User: What is the target, and where does the binder sit on it?

The target sequence is: MDSQSSILEENLEKILRGEGLEFDSVAEQVDPVTLRKNVCYIVGAVIFNSKEEVLMVQEAKRECYGRWYLPAGRMEECESILEALQREVREEAGIDCQPITLLLVQEQGPRWVRFIFLAEETGGSLKTTAEADDESLQAHWWDRKSPLPLRAHDILSLIDAGLKYRRNPWFPVTQPVDFPCHVVCQRLFLTFISSRADADDRLWLLMSNNNTSHHPRLPIVVSFRTYISKAVSKLIEDCMPSSYISVHIRGILGVQHNGRIPGKTDGICFNTLVLLENTEEGAEIGSPPSLETDCYRWQEVTNQGLKAKIIERIKDGSVLPFQSL

The starting nanobody is: QVQLQESGGGLVQAGGSLRLSCTTSGFTFSYYAFSWFRQAPGEEREFVGAISGSGGYTDYADSVKGRFTISRDNAKNTFYLQMNSLKTEDTAVYYCAKDIFGYSYGLTEEYFDYWGQGTQVTVSS

Predicted structure:
């Protein structure tokens, strides 16, 4: 087994475990994104008490004054995503919390991203009206049944997602990891599976060709100017335009962010699981689609343990969903 | 062409049982999770239950938990909803749906890219 195969296998295991990888620059120069200038990141929390009541905050802002919502707010400079979550819950609700897992990533173009967490109360005390400020008027545990004037109803499905996870945990724990990134992008865990009734499945990954690298790397697509999902589709159209394939973006394996250097490390890298399926009828399908570029190559995963982990992740694994609004 | 087709609906007395089927084509069935939804007249679609690609993980709405069971047969590209101890409030059109994100939250319609046409279940008192 050569050293390139061993390095690749170790890197794939890290991504599957949610540990992240150092972000390698793309071949093109791309200007870094800047928090509060050309990107806006939002954190929001779903927190339940022992009675399964959900933590709610009463809005102080003029346009939604007195309406209720989940604890949520914009990330500030030099914060990690987890630090922003804990700060927002403390500021708006008076509650200390421990994040359990991401539930959902939402986007409105590449400039606006919202991270929704399930978290648990670890301390503090509910903000009272005597402590009202510009962030919130008060906080309350809501039984989800009593009438409550909501700022918006979008949170109801988020609360339901949190309840479902608590009753039947079916996501692996997914939390952002501390790795710098200068753009909003995706590292693609892009798979093709050849299935035959009389043989074991074969698994292929799309790899970048890079003649200056000591080890193979997963492709990176920059999302800054388009929706996250459209950036993936464009890569497929560019490198496989004559193939009969369908593209299934299965979800997010991991989130990398650092935020320590404003204007330089404000980006986010999503490690994204993608499954390609061959739509051509009738043929024995032993190989992945032809590539109409030399920027990429197919790499078969021959390590049986790693292949099984990847296939299990596709069939039964929890992946973090995302929504384009 | 991706297709999902429900069957097995009909009229049944309260306390009875029905089994719904969803037959699929146009994709590799075993790599995807699926869900059942239902819609009563004048109401929004509601989640009934979900099953993972291998069938190892299932989830159910509280209103049906303990009475309904989801299963799948990957050799037949079909998954099922076994409905027992039926109540009049189970009367609805039942839809099967393919999950976009593998086995993820099947909370609302935007998590699903393909739907069947629906099959009517009517529970009489």
């Amino acid at each position: 087994m050569d050293s390139q195969s061993s390095i690749l296998e170790e890197n794939l295991e890290k991504i599957l475990r949610g540990e992240g990888l150092e972000f390698d620059s793309v071949a093109e120069q791309v200007d870094p994104v800047t928090l509060r200038k050309n990107v806006c990141y939002i954190v929001g929390a779903v927190i339940f008490n022992s009675k399964e009541e959900v933590l709610m905050v009463q809005e102080a802002k003029r346009e939604c004054y007195g309406r209720w919502y989940l604890p949520a707010g914009r990330m500030e400079e030099c914060e990690s995503i987890l630090e922003a979550l804990q700060r927002e819950v403390r500021e708006e609700a008076g509650i200390d919390c421990q994040p359990i897992t991401l539930l959902l990533v939402q986007e409105q173009g590449p400039r606006w991203v919202r991270f929704i967490f399930l978290a648990e109360e670890t301390g503090g005390s509910l903000k009272t009206t005597a402590e009202a400020d510009d962030e919130s008027l008060q906080a309350h545990w809501w039984d989800r049944k009593s009438p409550l004037p909501l700022r918006a109803h979008d949170i109801l499905s988020l609360i339901d997602a949190g309840l479902k996870y608590r009753r039947n945990p079916w996501f692996p724990v997914t939390q952002p990891v501390d790795f710098p990134c200068h753009v909003v992008c995706q590292r693609l865990f892009l798979t093709f599976i050849s299935s035959r009734a009389d043989a074991d499945d074969r698994l292929w990954l799309l790899m970048s060709n890079n003649n200056t690298s000591h080890h193979p790397r997963l492709p990176i697509v920059v999302s800054f100017r388009t929706y996250i999902s459209k950036a993936v589709s464009k890569l497929i159209e560019d490198c496989m335009p004559s193939s009969y394939i369908s593209v299934h973006i299965r979800g997010i394996l991991g989130v990398q962010h650092n935020g320590r250097i404003p204007g330089k490390t404000d980006g986010i890298c999503f490690n994204t699981l993608v499954l390609l399926e061959n739509t051509e009828e009738g043929a024995e399908i032993g190989s992945p689609p032809s590539l109409e570029t030399d920027c990429y190559r197919w790499q078969e995963v021959t390590n049986q343990g790693l292949k099984a982990k990847i296939i299990e992740r596709i069939k039964d694994g929890s992946v973090l969903p995302f929504q384009s609004l | 062409q991706v297709q999902l087709q429900e069957s097995g609906g009909g009229l049944v007395q309260a306390g009875g049982s029905l089994r719904l089927s969803c037959t699929t084509s146009g994709f590799t069935f075993s790599y995807y999770a699926f869900s059942w939804f239902r819609q009563a007249p004048g109401e929004e679609r509601e989640f009934v239950g979900a099953i993972s690609g291998s069938g190892g993980y299932t989830d159910y709405a509280d209103s049906v938990k303990g009475r309904f069971t989801i299963s799948r047969d990957n050799a037949k590209n079909t998954f099922y909803l076994q409905m027992n101890s039926l109540k009049t409030e189970d009367t609805a059109v039942y839809y099967c749906a393919k999950d976009i994100f593998g086995y993820s939250y099947g909370l609302t319609e935007e998590y699903f890219d393909y739907w069947g046409q629906g099959t009517q279940v009517t529970v009489s008192s």

Reply: The target is zebrafish NUDT18, an 8-oxo-dGDP phosphatase. The nanobody's CDR1 lies against target strand residues including H248, R250 and E277, CDR2 meets the helix carrying K315 and D316, and CDR3 reaches from around K164 to P321 and Q323. Numbering is sequential along each chain, with no antibody scheme. Every structure and binding change here is computed rather than measured. Each trial is compared with the reference, the best design so far.

User: What does F34M+Y57R+D59Y do?

Reply: It is predicted to weaken binding greatly. Binder Y57 rests against target D316, whereas R57 only grazes target P169. Y59 leans on target K164, which D59 hardly reaches, and position 34 has no steady contact either way. Binder Y111 also leaves target L104. Lost aromatic packing may contribute, but no single replacement can be blamed.

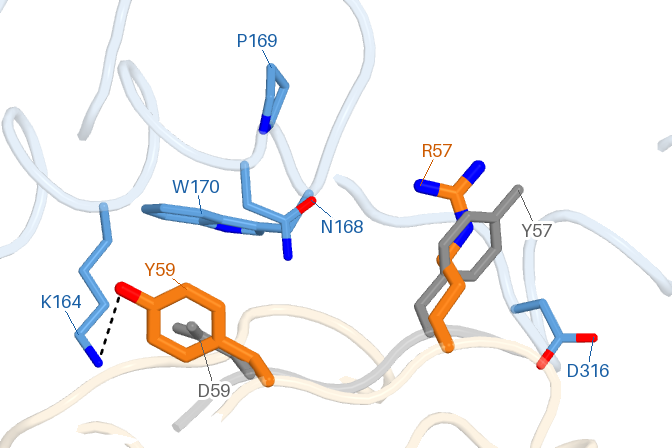
Y57R+D59Y near target K164, P169 and D316, with old side chains gray, new ones orange and target residues blue. In every panel, a dashed line is a polar contact in that particular model; the text follows the consensus of the predictions, so the two can differ.

User: How about Y32T+L107Y+E110Y?

Reply: This trial is computed to be strongly unfavorable. Binder Y32 hydrogen-bonds to target H248 and E277 and lies against R250, and the short threonine keeps none of that. Y107 moves from target A161 and K164 to D160, while Y110 exchanges a hydrogen bond to target Q323 for packing. Removing the well-connected ring at 32 is a plausible cause.

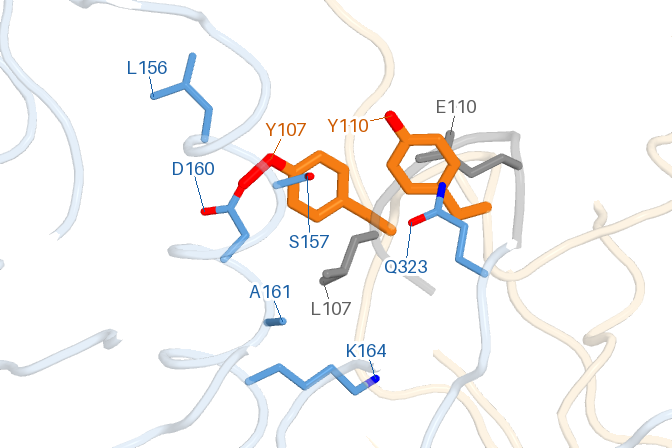
L107Y+E110Y with target D160, A161, K164 and Q323.

User: And F34M+E109D+E110S?

Reply: It is predicted to diminish binding, though with some doubt, so the start remains the reference. Binder positions 34 and 109 have no steady target contact before or after, and S110 preserves the hydrogen bond to target Q323. Apart from binder Y111 leaving target L104, the contacts offer little explanation.

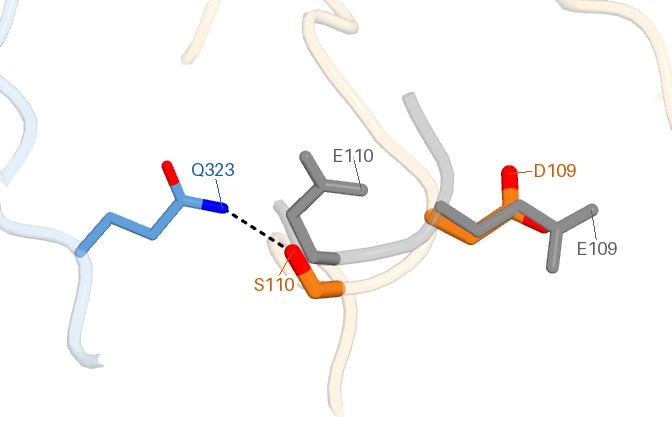
E109D+E110S with target Q323.

User: What happens with G56R+E109D+E110S?

Reply: This combination is predicted to stabilize the complex and becomes the reference. Where G56 in CDR2 has no steady contact, arginine's long, positive side chain forms a salt bridge with target E312. D109 and S110 behave as before, and binder Y31 loses a hydrogen bond to target S195. The salt bridge is the likeliest benefit, although R56 is not tested alone.

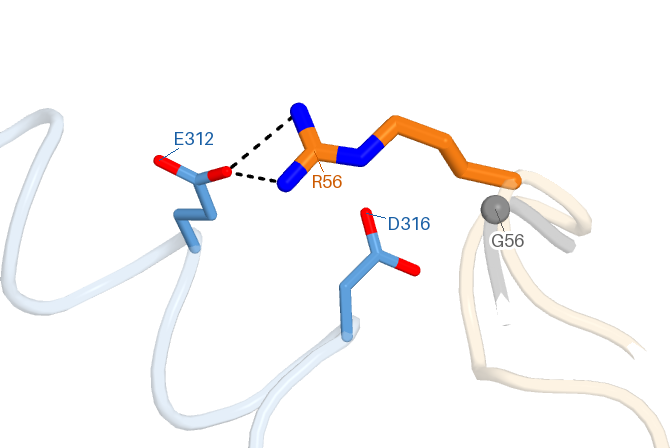
G56R with target E312 and D316.

User: What about R56G+Y111W?

Reply: The pair is predicted to destabilize the complex. Glycine gives up the salt bridge to target E312. The larger W111 stays on target P321 and trades Q323 for L104, while binder Y31 regains its bond to target S195. These contacts apparently do not make up for the arginine.

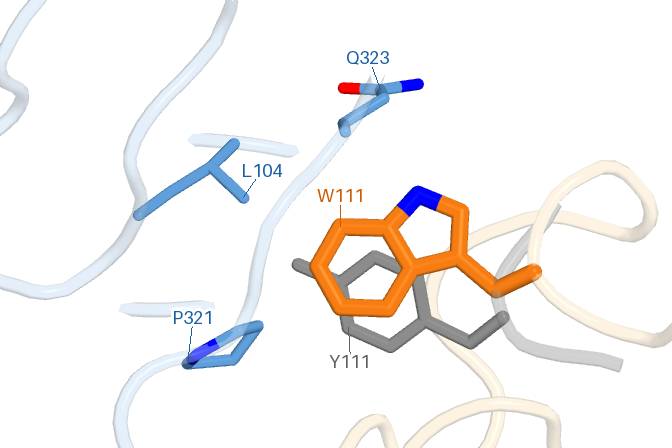
Y111W with target L104, P321 and Q323.

User: And R56G+L107Y?

Reply: It too is predicted to weaken binding. The bridge to target E312 disappears, and Y107 contacts target K164 where leucine touches A161. Binder Y105 also loses a hydrogen bond to the backbone of target N168. Either replacement could be responsible.

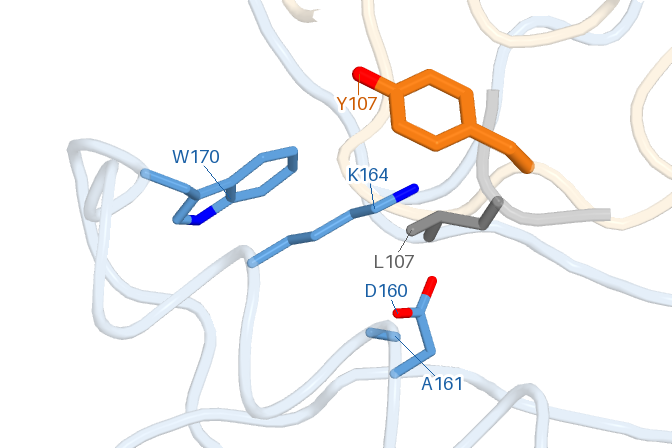
L107Y with target D160, A161, K164 and W170.

User: How does F34M+Y57R fare?

Reply: Predicted binding is about unchanged, so the reference stands. R57 leaves target D316 to lie against N168 and W170, hydrogen-bonding to the N168 backbone. M34 again has no steady contact. Binder S52 and S54 lose hydrogen bonds to target D316, while backbone bonds form to target K315 and R250, so gains and losses may cancel.

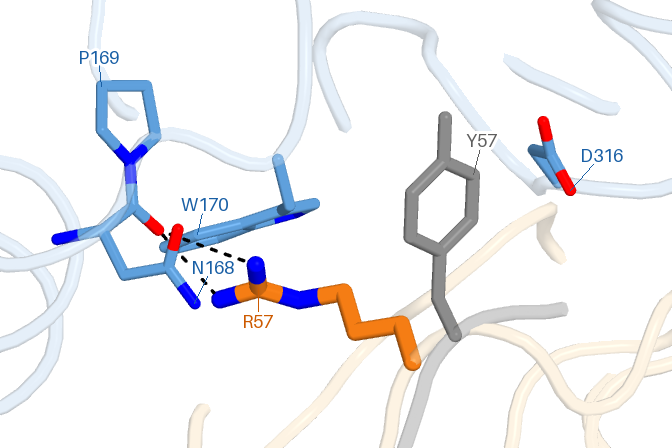
Y57R with target N168, P169, W170 and D316.

User: What does R56G+S110A do?

Reply: It is computed to be unfavorable. Alanine lacks the hydroxyl that bonds binder S110 to target Q323, and glycine cannot form the bridge to target E312. Binder Y111 also slips off target Q323. Both polar losses could matter.

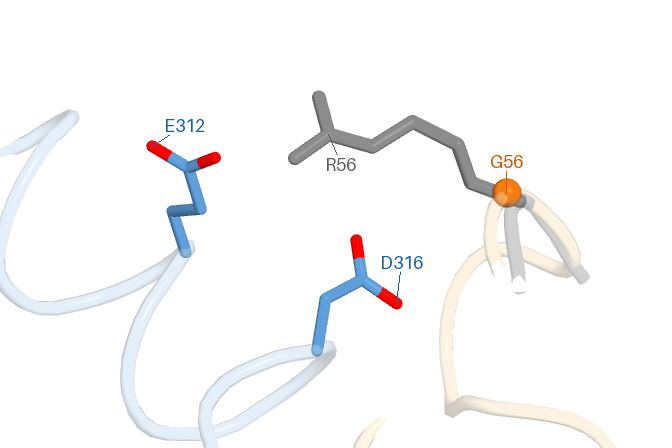
R56G with target E312 and D316.

User: And R56G+Y57H?

Reply: This trial is computed to be roughly neutral and is not kept. The bridge to target E312 goes, but H57 maintains a ring against target D316. Binder Y103 gains a backbone hydrogen bond with target G317, and binder Y105 meets target Y165. These may compensate, which suggests that R56 is dispensable in some settings.

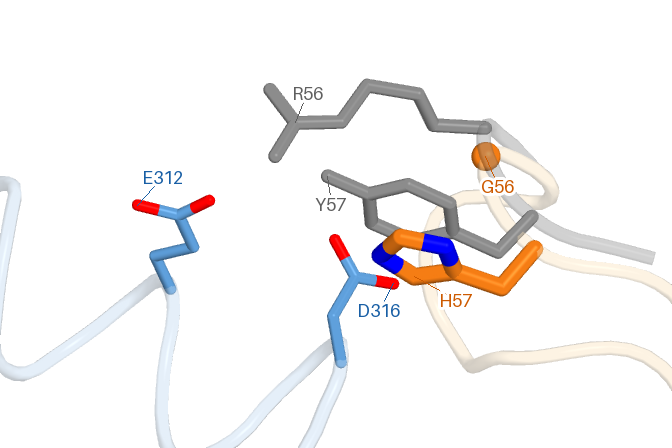
R56G+Y57H with target E312 and D316.

User: What happens with T28K+K98R?

Reply: The pair is predicted to boost binding, and both replacements join the reference. Binder T28 hydrogen-bonds to target E277, whereas K28 lies along target I193 and bonds to S195. Binder K98 only brushes target H248, but R98 forms a salt bridge with target E277. Giving that acid a charged partner may help, as may new packing of binder Y31 against target D201 and I311.

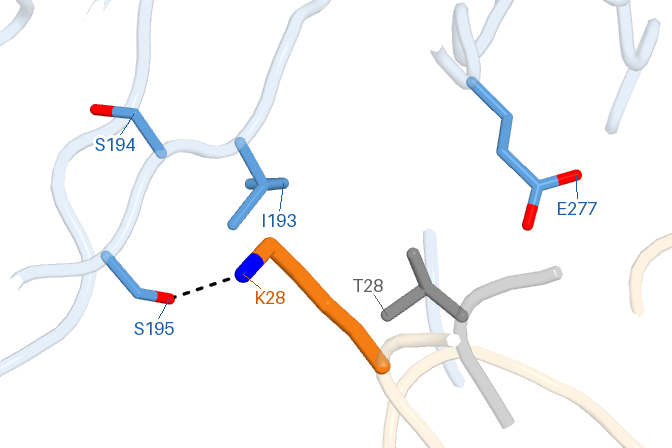
T28K with target I193, S194, S195 and E277.

User: How about Y57R+D59Y+D109E?

Reply: It is predicted to leave binding much the same, and the reference holds. R57 exchanges target D316 for W170 and a hydrogen bond to the P169 backbone. Y59 swaps a salt bridge with target R167 for packing and a hydrogen bond at K164. Binder position 109 still has no steady contact. The exchanges seem even here, so the earlier large predicted loss involving Y57R+D59Y probably depends on the surrounding sequence.

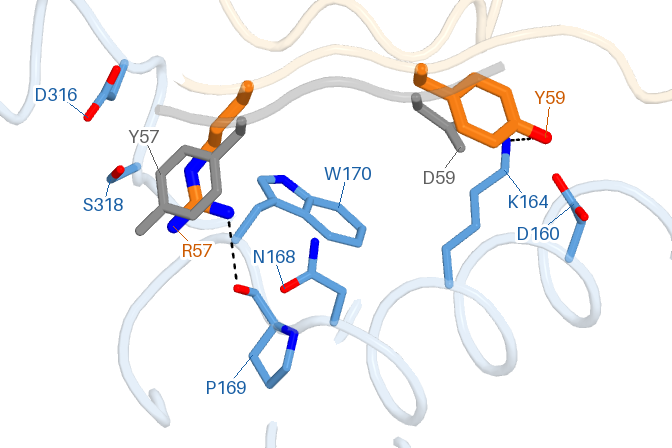
Y57R+D59Y with target K164, P169, W170 and D316.

User: And A33S+Y57R+K65E+S110E?

Reply: The complex's predicted stability hardly moves, so none is carried forward. E65 removes a positive charge close to target R167 but finds no steady partner. R57 again leaves target D316, this time for N168, P169 and W170. S33 only skims target K315, as E110 does target Q323 and S324. Binder Y32 loses its hydrogen bond to target E277, perhaps offsetting any relief of repulsion.

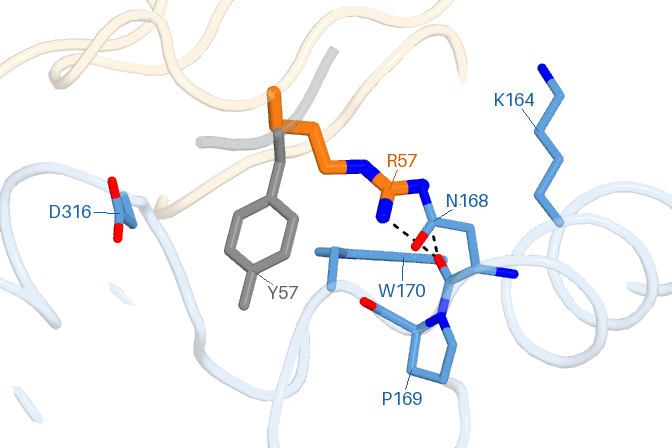
Y57R with target K164, N168, P169, W170 and D316.

User: What does A33S+F34M+G106P do?

Reply: It is predicted to strengthen binding and becomes the reference. None of the new residues contacts the target steadily, and G106 only grazes target K164 beforehand. The pose shifts, however: binder Y103 settles against target K164 and W170, binder S30 hydrogen-bonds to target K315, and binder K28 loses its bond to target S195. Proline may restrict CDR3, and positions 33 and 34 may adjust the nanobody's own packing, but direct contacts cannot assign the credit.

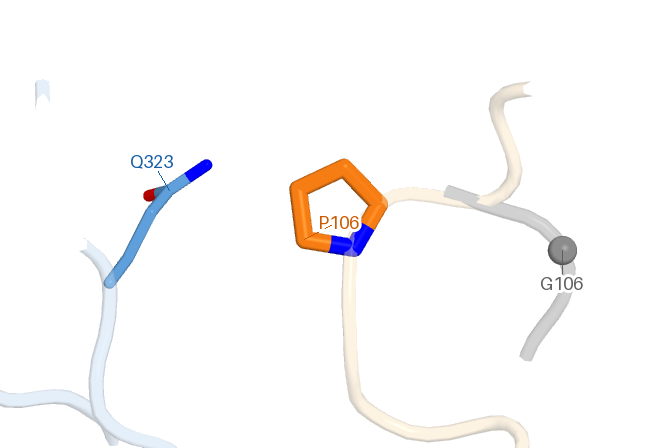
G106P with target Q323, the old binder laid onto the new pose.

User: What about Y32F?

Reply: It is computed to make little difference, so Y32 stays. Phenylalanine loses the hydrogen bond to target H248, but its ring sits against target H248, R250, L275 and E277. Alongside the trial containing Y32T, this suggests that the ring matters more than the hydroxyl.

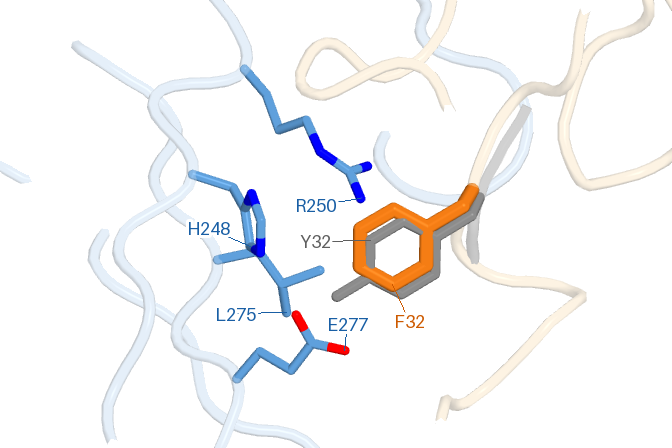
Y32F with target H248, R250, L275 and E277.

User: Which design is best overall?

Reply: The one carrying T28K+A33S+F34M+G56R+K98R+G106P+E109D+E110S. Together these replacements are predicted to strengthen binding greatly over the start, and the interface is modelled with confidence.

Its sequence is: QVQLQESGGGLVQAGGSLRLSCTTSGFKFSYYSMSWFRQAPGEEREFVGAISGSGRYTDYADSVKGRFTISRDNAKNTFYLQMNSLKTEDTAVYYCARDIFGYSYPLTDSYFDYWGQGTQVTVSS

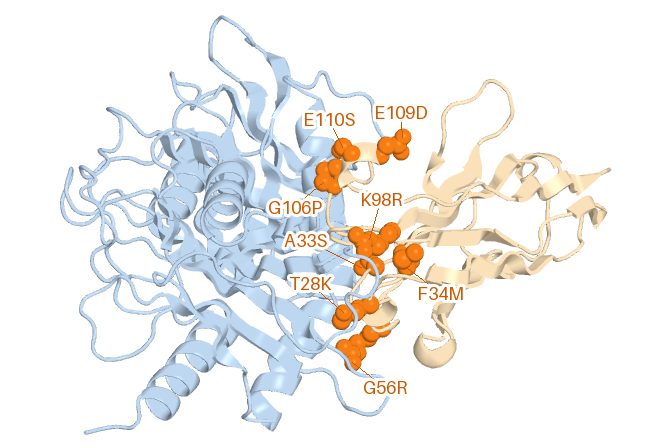
The whole final complex, target pale blue and binder pale orange, with side chains that differ from the start as orange spheres.

User: So what does this target want from a binder?

Reply: The predictions favor aromatic rings in CDR1, with Y31 against target I193, I311, I314 and K315, and tyrosine or phenylalanine at 32 against target H248. They also favor designs with complementary charges: binder R56 facing target E312 and D316, and binder R98 facing target E277.

In the best model, the small CDR2 residues S52, G53 and S54 fit closely against target K315 and D316. In CDR3, Y103 covers target K164 and W170, and Y105 covers target P321 and F322. Binder S33, M34 and P106 are favored as a group, probably for shaping the pose.

The predictions argue against shrinking binder position 32, placing tyrosine at 107 or returning 56 to glycine without compensating contacts, although each warning comes from combined replacements. No trial with arginine at binder position 57 brings a predicted gain, so new contacts are worth weighing against those they displace.